# Reading an Antibody Interface, One Substitution at a Time

The target is a DUF2795 domain-containing protein from Streptosporangiales; the sequence shown may be one domain of it. The binder is an antibody Fv, a heavy-chain and a light-chain variable domain. Both the structures and the verdicts on binding are computed from models, not measured.

Target sequence: MAVVDPIRVEDALTRFPYPGRREQLQDHARRTGAGDDVVAALGAIPSGVYRSSAEVMRAVADDSDPDVP

Starting design: VH: QVQLVQSGAEVKKPGSSVKVSCKASGGTISISRISWVRQAPGQGLEWMGWIFSILGATNYAQKFQGRVIITADESSNTAYMELNSLKSEDTAVYYCAKSLNRLVRNVIILTSQALPIWGQGTMVTVSS VL: DIVLTQTPLSLPVSLGDQASISCRSSQSLEYFFYLQALHWYLQKPGQSPKLLIYKVSKRASGVPDRFSGSGSGTDFTLKISRVEAEDLGVYFCSQDFYNSPETFGAGTKLELK

Predicted structure:
Amino acid sequence: MAVVDPIRVEDALTRFPYPGRREQLQDHARRTGAGDDVVAALGAIPSGVYRSSAEVMRAVADDSDPDVP
Amino acid sequence: QVQLVQSGAEVKKPGSSVKVSCKASGGTISISRISWVRQAPGQGLEWMGWIFSILGATNYAQKFQGRVIITADESSNTAYMELNSLKSEDTAVYYCAKSLNRLVRNVIILTSQALPIWGQGTMVTVSS
Amino acid sequence: DIVLTQTPLSLPVSLGDQASISCRSSQSLEYFFYLQALHWYLQKPGQSPKLLIYKVSKRASGVPDRFSGSGSGTDFTLKISRVEAEDLGVYFCSQDFYNSPETFGAGTKLELK
């Protein structure tokens, strides 16, 4: 189980050439030296095309907790 | 539903210690921050510290540093707050509260640390 | 520590009134452009605090839509469109910016005239 601060995800997407798909975001994070935990967090967002870092960070920061209805 | 149930009221003498328990049911304490907040009679809320067991992390308010110890026992799903060297001004209701975290596909994402779930409170009275 | 200043400290109302409570932070609470670590709680007499609004404007489960939150940066507002008797009590704002020490405002007591 990985625990990730969203700011680390945003840092890993520096200079990403938007638009891009989830998998391209993950590949970019790997190339920038992000940890496996950051790459896993990007893999947890819905599939689709993301047009900005803001759109990605909204997807990452969904605050639903499975222990709370 | 997640619920937090705290240990019962205590009456203590100055200089002694108190340890309040906070048992969770319907959810696990290790994957979220458990905060301890106290309220003196007629006063506002005062944050004391939190524990985030999965990170192995604690954080204490500077006012309580050196006097407070917050721990968790995952096997009993219970958090504890111990306050040492009690004074009369420590008379208060002590609350535990559980934060929100997002869990998706074995990834916990630290977003909001709002406290949707509170224990019932434990009155601690310090008198000579 | 981040200081939260609530105004007013006491807010006398009649049932059915609109109510507005301000919380001002000593520094910006904007984590990302949409993640602001400002939350609102209601404590009714003899009860534990209850989360009303989190992340500025999101209503917690079971909170009626007469409650709304707004604001950004350092200035935040909680509004109640029509006060009901069950809304009486003390309102606290709180923050948890960057896992810094959590802090609370001093509280605003919503009470009948």

Residues are numbered sequentially along each chain. In the starting model, the long heavy-chain CDR-H3 does most of the work. Its Asn106, Ile108 and Leu110 pair backbone to backbone with the target's N-terminal strand at Ala2 and Val4, while Arg102 reaches the backbone of target Ala59, Val60 and Asp62. On the light chain, CDR-L1 lays Phe32, Phe33 and Tyr34 against target helices, around Ile7, Ala54 and Met57.

## 1. Heavy-chain R102K/N106D/V107I

Problem: Relative to the starting design, is the R102K/N106D/V107I variant a tighter or a looser binder of the target?

Solution: Tighter, by prediction, and it becomes the working design. All three positions are in CDR-H3. Lys102 still hydrogen-bonds to target backbone, now at Asp63. Asp106 keeps the backbone pairing with Ala2. Ile107 stays on Val4 and adds Asp37, perhaps because it is slightly larger than valine. The three changes came together, so none can claim the gain.

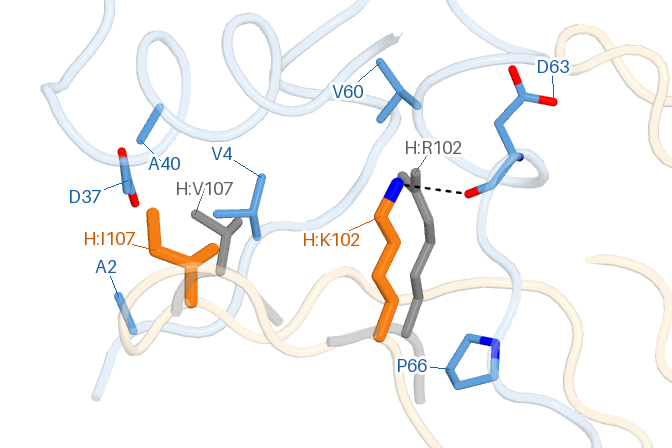
Heavy-chain R102K and V107I, with the old side chains in gray, the new ones in orange and target residues, including Val4, Asp37 and Asp63, in blue. Each close-up shows one of several predicted models, with close polar atoms joined by dashes; the text counts only contacts that most of the models share.

## 2. Heavy-chain L110W

Problem: Thinking about L110W for the heavy chain. Worth it?

Solution: Probably not; binding is predicted to fall, and the working design stands. Leu110, in CDR-H3, rests on target Val3 and Asp5 and pairs through its backbone with Val4. The model finds no reliable placement for Trp110. Its bulk may be too much for a spot that leucine fills.

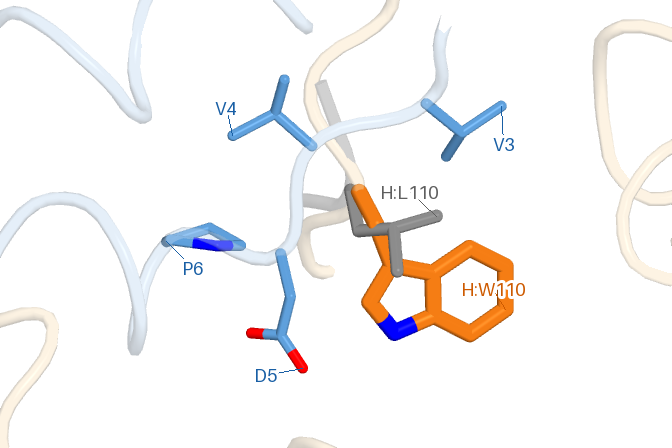
Heavy-chain L110W beside target residues Val3, Val4, Asp5 and Pro6.

## 3. Heavy-chain I107F

Problem: Could I107F on the heavy chain cost the binder some of its grip on the target?

Solution: Yes, the predicted grip loosens by a wide margin, so Ile107 is kept. This CDR-H3 residue packs against target Val4 and Asp37. Phe107 has no trustworthy position in the model. Phenylalanine is also greasy, so the likelier difficulty is the size of its ring.

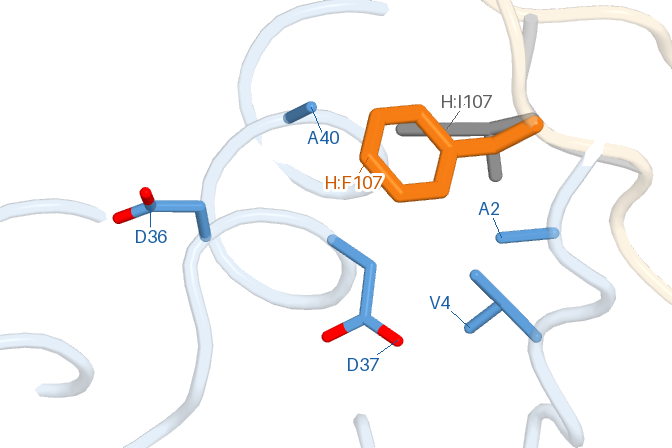
Heavy-chain I107F near target residues Val4, Asp37 and Ala40.

## 4. Heavy-chain L110H

Problem: Does L110H strengthen the binding of the heavy chain to the target?

Solution: No, binding is predicted to get much weaker, and the substitution is dropped. Position 110 again starts with leucine on Val3 and Asp5, backbone paired with Val4. His110, like Trp110, cannot be placed with confidence. Histidine is more polar than leucine, which may suit the contact with Val3 poorly.

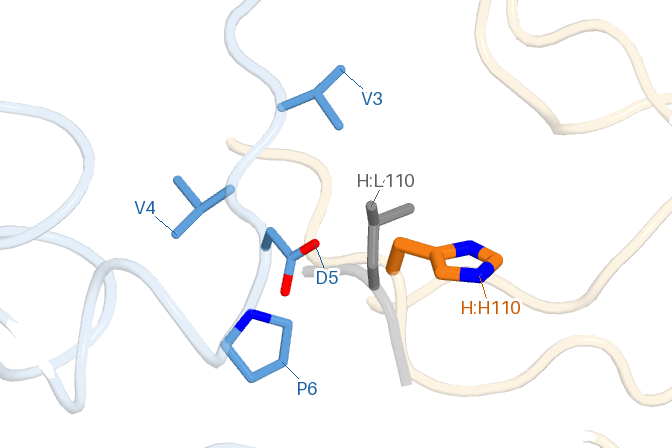
Heavy-chain L110H beside target residues Val3, Val4, Asp5 and Pro6.

## 5. Light-chain A60W

Problem: Relative to the working design, is the light-chain A60W variant a tighter or a looser binder of the target?

Solution: Neither; predicted affinity matches the reference, which stays in place. Ala60, in CDR-L2, only grazes target Val68, and Trp60 finds no lasting contact. Light-chain Tyr54 and Ser61 let go of Val68, while heavy-chain Val2, Thr28 and Ile31 pick up contacts with Val68 and Pro69. These exchanges may roughly cancel.

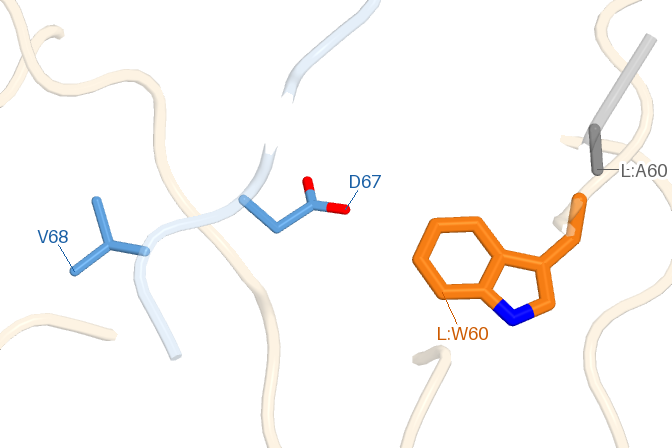
Light-chain A60W near target residues Asp67 and Val68.

## 6. Light-chain Y34R

Problem: Thinking about Y34R for the light chain. Worth it?

Solution: Probably not; a loss of binding is predicted, and Tyr34 remains. In CDR-L1, Tyr34 packs against target Ala54 and Arg58. Arg34 instead brings a positive charge close to Arg58, and repulsion between them probably hurts. A new salt bridge from heavy-chain Lys98 to target Asp67 does not make up for it.

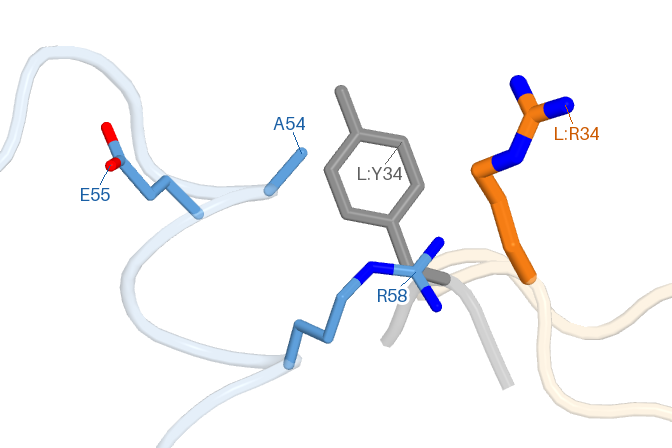
Light-chain Y34R near target residues Ala54, Glu55 and Arg58.

## 7. Light-chain A60P

Problem: Could A60P on the light chain cost the binder some of its grip on the target?

Solution: No, the predicted grip stays as before, and the working design is unchanged. Pro60, like Trp60, makes no steady contact with the target. Tyr54 and Ser61 again leave Val68, while light-chain Tyr34 gains Ala61 and Lys58 gains Asp63. So slight a contact at position 60 probably leaves little to lose.

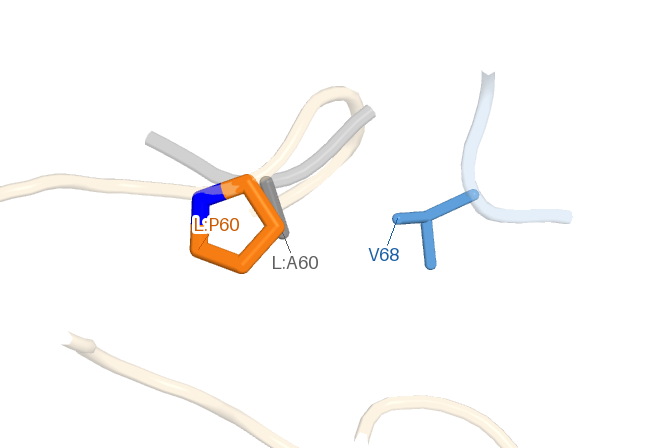
Light-chain A60P near target residue Val68.

## 8. Light-chain E102R

Problem: Does E102R strengthen the binding of the light chain to the target?

Solution: Yes, it is predicted to strengthen binding, and the working design now carries Arg102 on its light chain. This CDR-L3 position touches no target residue before or after, yet the whole pose shifts. Heavy-chain Phe52 gains Val3 and Lys98 gains a salt bridge with Asp65, while light-chain Phe32 leaves Glu10. The contacts do not fully explain the gain; swapping a negative charge for a positive one may suit a target with so many acids nearby.

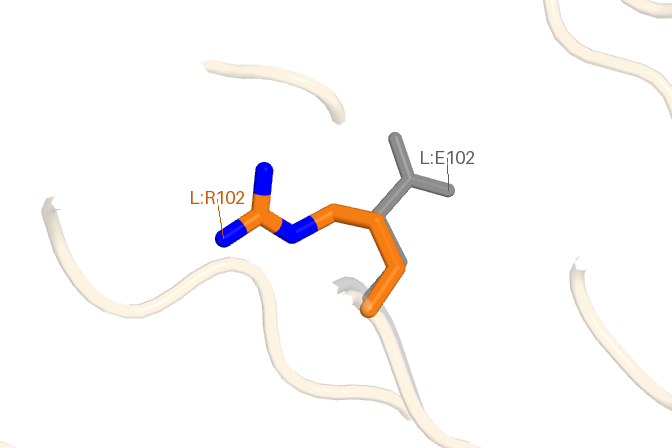
Light-chain E102R, with the old binder laid onto the new pose; no target residue is close enough to be drawn.

## 9. Heavy-chain K102S

Problem: Relative to the working design, is the heavy-chain K102S variant a tighter or a looser binder of the target?

Solution: Looser, and by a large predicted margin, so Lys102 is retained. In the current pose its side chain hydrogen-bonds to the backbone of target Ala59, Val60 and Asp62. Ser102 has no dependable placement. Serine is much shorter and carries no charge, so it probably cannot replace that reach.

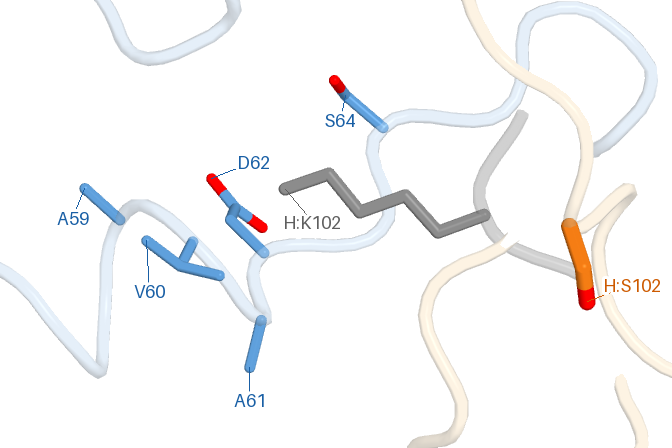
Heavy-chain K102S near target residues Ala59, Val60, Asp62 and Ser64.

## 10. Heavy-chain I31P

Problem: Thinking about I31P for the heavy chain. Worth it?

Solution: Probably not; binding is predicted to fall sharply, and Ile31 stays. This CDR-H1 residue merely brushes target Met1, and Pro31 holds nothing steadily. Nearby, heavy-chain Gln1, Val2 and Ile54 lose Pro69, Asp67 and Met1. Those losses may contribute, but the contacts do not clearly account for so large a drop.

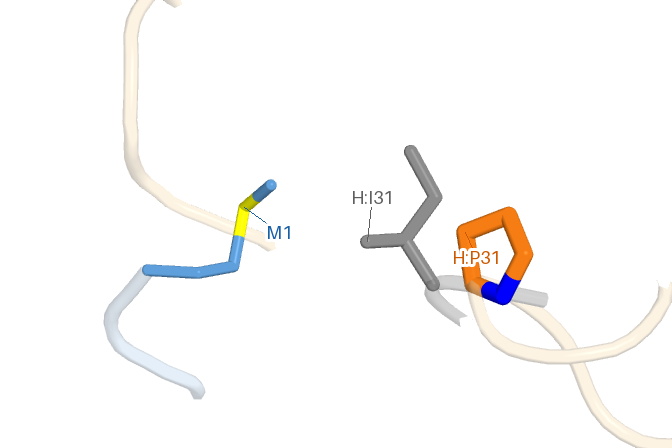
Heavy-chain I31P near target residue Met1.

## 11. Heavy-chain L100R

Problem: Could L100R on the heavy chain cost the binder some of its grip on the target?

Solution: No, the predicted grip tightens, and Arg100 joins the working design. Leu100, in CDR-H3, packs on target Asp63; Arg100 makes no steady contact. Heavy-chain Thr111 takes up Asp63, though Lys98 gives up its salt bridge with Asp65. The contacts explain little here. A positive charge in this acidic neighborhood may help without a fixed partner.

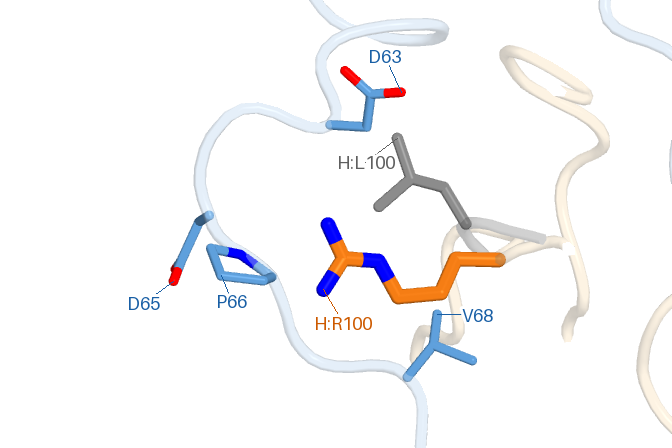
Heavy-chain L100R near target residues Asp63, Asp65, Pro66 and Val68.

## 12. Heavy-chain P116D with light-chain F32L/F33S

Problem: Does combining heavy-chain P116D with light-chain F32L/F33S strengthen the binding of the binder to the target?

Solution: No, binding is predicted to stay about the same, and the working design is kept. Position 116 touches nothing either way. In CDR-L1, Leu32 holds target Ile7 as Phe32 did, but Ser33 abandons Ala54 and Arg58. Light-chain Tyr31 gains Ile7 and Tyr54 a hydrogen bond to Asp63, which may offset that loss. The separate effects remain unknown.

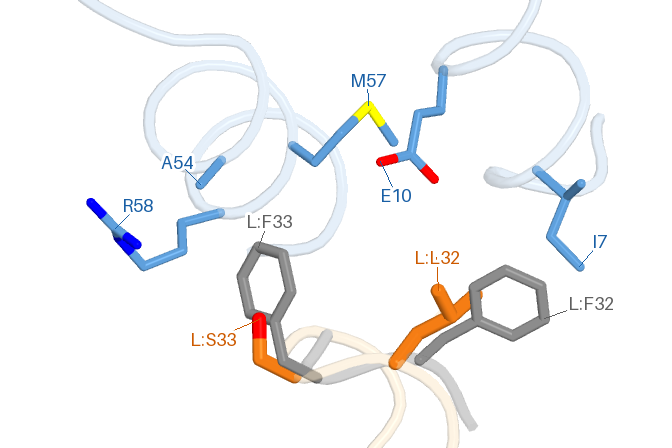
Light-chain F32L and F33S near target residues Ile7, Glu10, Ala54, Met57 and Arg58.

## 13. Heavy-chain K98Y/T111H with light-chain Y34M

Problem: Relative to the working design, is the variant with heavy-chain K98Y/T111H and light-chain Y34M a tighter or a looser binder of the target?

Solution: Looser, with a large predicted loss; none of the three is carried forward. Lys98 has no steady contact, but Thr111 hydrogen-bonds to target Asp63, and light-chain Tyr34 hydrogen-bonds to Glu10 while packing on Pro6, Met57 and Ala61. None of the replacements is placed confidently. Methionine has no hydroxyl to offer Glu10, one possible factor among three changes that cannot be separated.

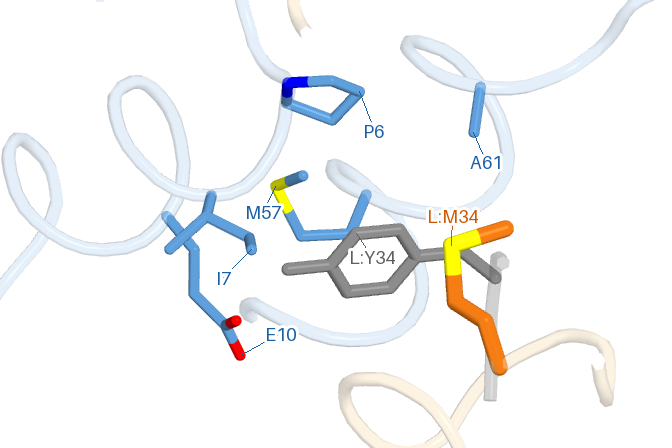
Light-chain Y34M laid onto the earlier design's pose, near target residues Pro6, Ile7, Glu10, Met57 and Ala61.

## 14. Light-chain F33G

Problem: Thinking about F33G for the light chain. Worth it?

Solution: Probably not; weaker binding is predicted, and Phe33 stays. Its ring packs on target Ala54 and Arg58, and glycine, with no side chain, leaves that surface uncovered. Phe32 spreads onto Pro6, Glu10 and Met57, but Tyr34 loses its hydrogen bond to Glu10. Ser33 also lost the Ala54 and Arg58 contacts without a predicted penalty, but it came with other changes and gains.

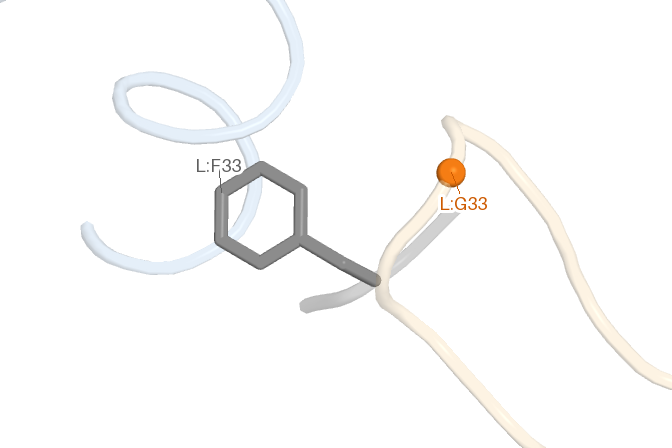
Light-chain F33G, with the old binder laid onto the new pose; no target residue is close enough to be drawn.

## 15. Heavy-chain N101Q

Problem: Could N101Q on the heavy chain cost the binder some of its grip on the target?

Solution: No, the predicted grip stays as before, so the working design does not change. Asn101, in CDR-H3, has no steady contact. Gln101 forms a hydrogen bond to target Asp67, but through its backbone, not its new side chain. Heavy-chain Ile109 trades Ala41 for Val60. The two side chains are both polar and uncharged, so a small effect is unsurprising.

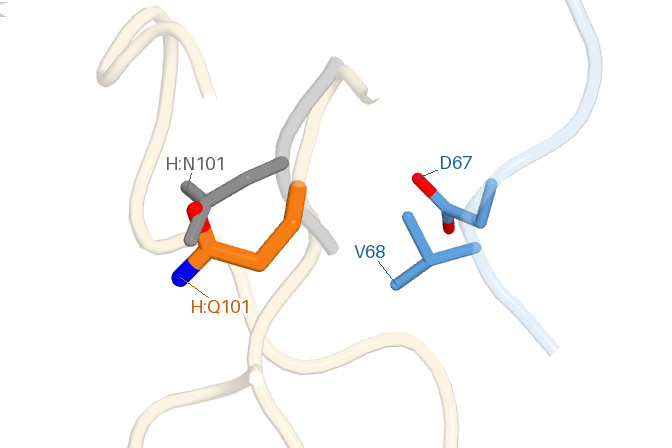
Heavy-chain N101Q near target residues Asp67 and Val68.

## 16. Heavy-chain I54Y/K102Y/I108L

Problem: Does I54Y/K102Y/I108L strengthen the binding of the heavy chain to the target?

Solution: No, binding is predicted to get far weaker, and the working design stands. Ile54, in CDR-H2, packs on target Met1. Lys102 holds the backbone from Ala59 to Asp62, and Ile108 covers Met1 and Val3 while pairing with Ala2 and Val4. No replacement settles reliably. Tyrosine lacks lysine's positive charge, and K102S alone was already costly, so position 102 may contribute; the other two shares are unknown.

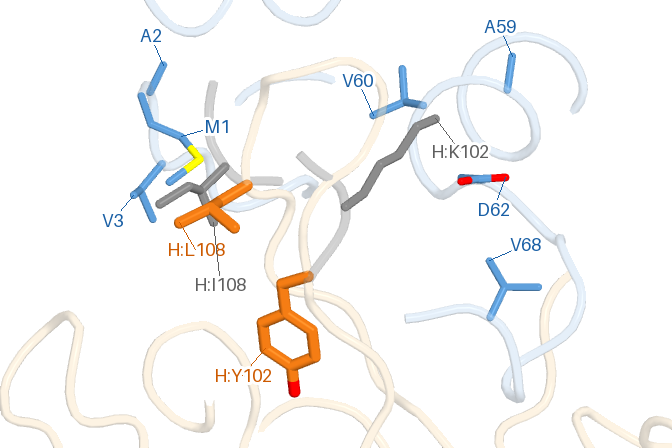
Heavy-chain K102Y and I108L near target residues Met1, Val3, Ala59, Val60 and Asp62.

## 17. Heavy-chain G27F/I109A with light-chain K55R

Problem: Relative to the working design, is the variant with heavy-chain G27F/I109A and light-chain K55R a tighter or a looser binder of the target?

Solution: Looser, by a large predicted margin, and the working design is retained. Gly27 has no steady contact. Ile109 packs on target Pro6 and Ala41, while light-chain Lys55 bonds to the backbone of Ala61 and forms a salt bridge with Asp63. None of the new residues has a confident position. Alanine may be too small to cover what Ile109 covers, but the combination isolates no cause.

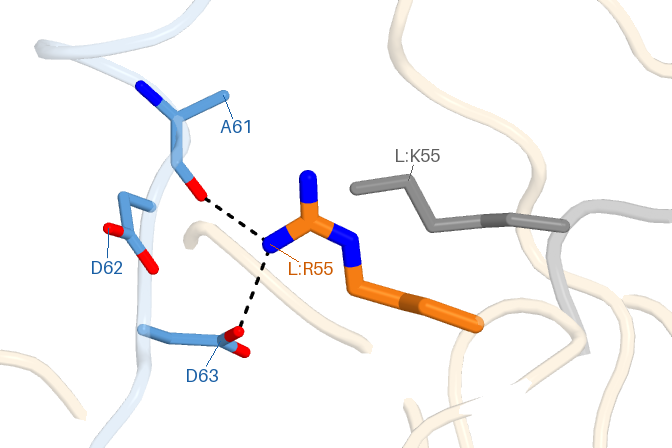
Light-chain K55R near target residues Ala61, Asp62 and Asp63.

## The best design

The best design overall is the one reached with L100R. It carries heavy-chain L100R, R102K, N106D and V107I plus light-chain E102R, and is predicted to bind far better than the starting design. Confidence in its modelled interface is moderate.

Final design: VH: QVQLVQSGAEVKKPGSSVKVSCKASGGTISISRISWVRQAPGQGLEWMGWIFSILGATNYAQKFQGRVIITADESSNTAYMELNSLKSEDTAVYYCAKSRNKLVRDIIILTSQALPIWGQGTMVTVSS VL: DIVLTQTPLSLPVSLGDQASISCRSSQSLEYFFYLQALHWYLQKPGQSPKLLIYKVSKRASGVPDRFSGSGSGTDFTLKISRVEAEDLGVYFCSQDFYNSPRTFGAGTKLELK

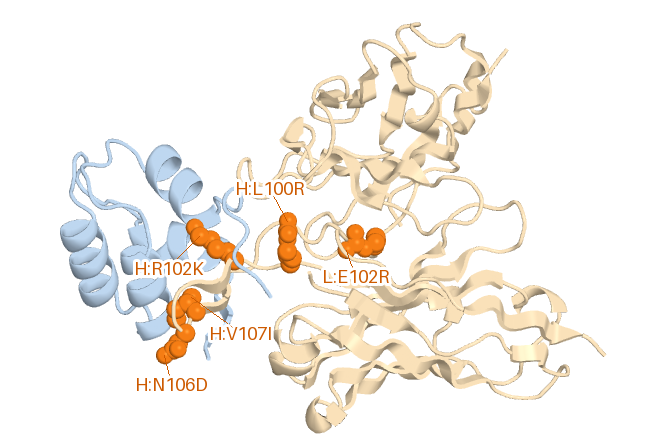
The whole final complex, target in pale blue and binder in pale orange, with the side chains that differ from the start shown as orange spheres.

## What this target wants from a binder

The predictions favor a CDR-H3 that lies along the target's N-terminal strand. Heavy-chain 107 and 110 want compact, greasy side chains: phenylalanine fails at 107, and tryptophan and histidine at 110. Ile108 and Ile109 probably matter too, though they were changed only in combinations.

Heavy-chain 102 favors a long, positively charged side chain that can reach the target backbone around Ala59 to Asp62; serine is a poor substitute. Positive charge also looks useful at heavy-chain 100 and light-chain 102, near an acidic stretch of the target, although neither arginine shows a direct contact.

On the light chain, Tyr34 suits its place among Pro6, Glu10, Met57 and Ala61, and a positive charge there risks repelling Arg58. An aromatic ring at 33 is favored over glycine, while serine's effect is unsettled. Position 60 seems indifferent. Avoid proline at heavy-chain 31, even though the isoleucine there touches so little.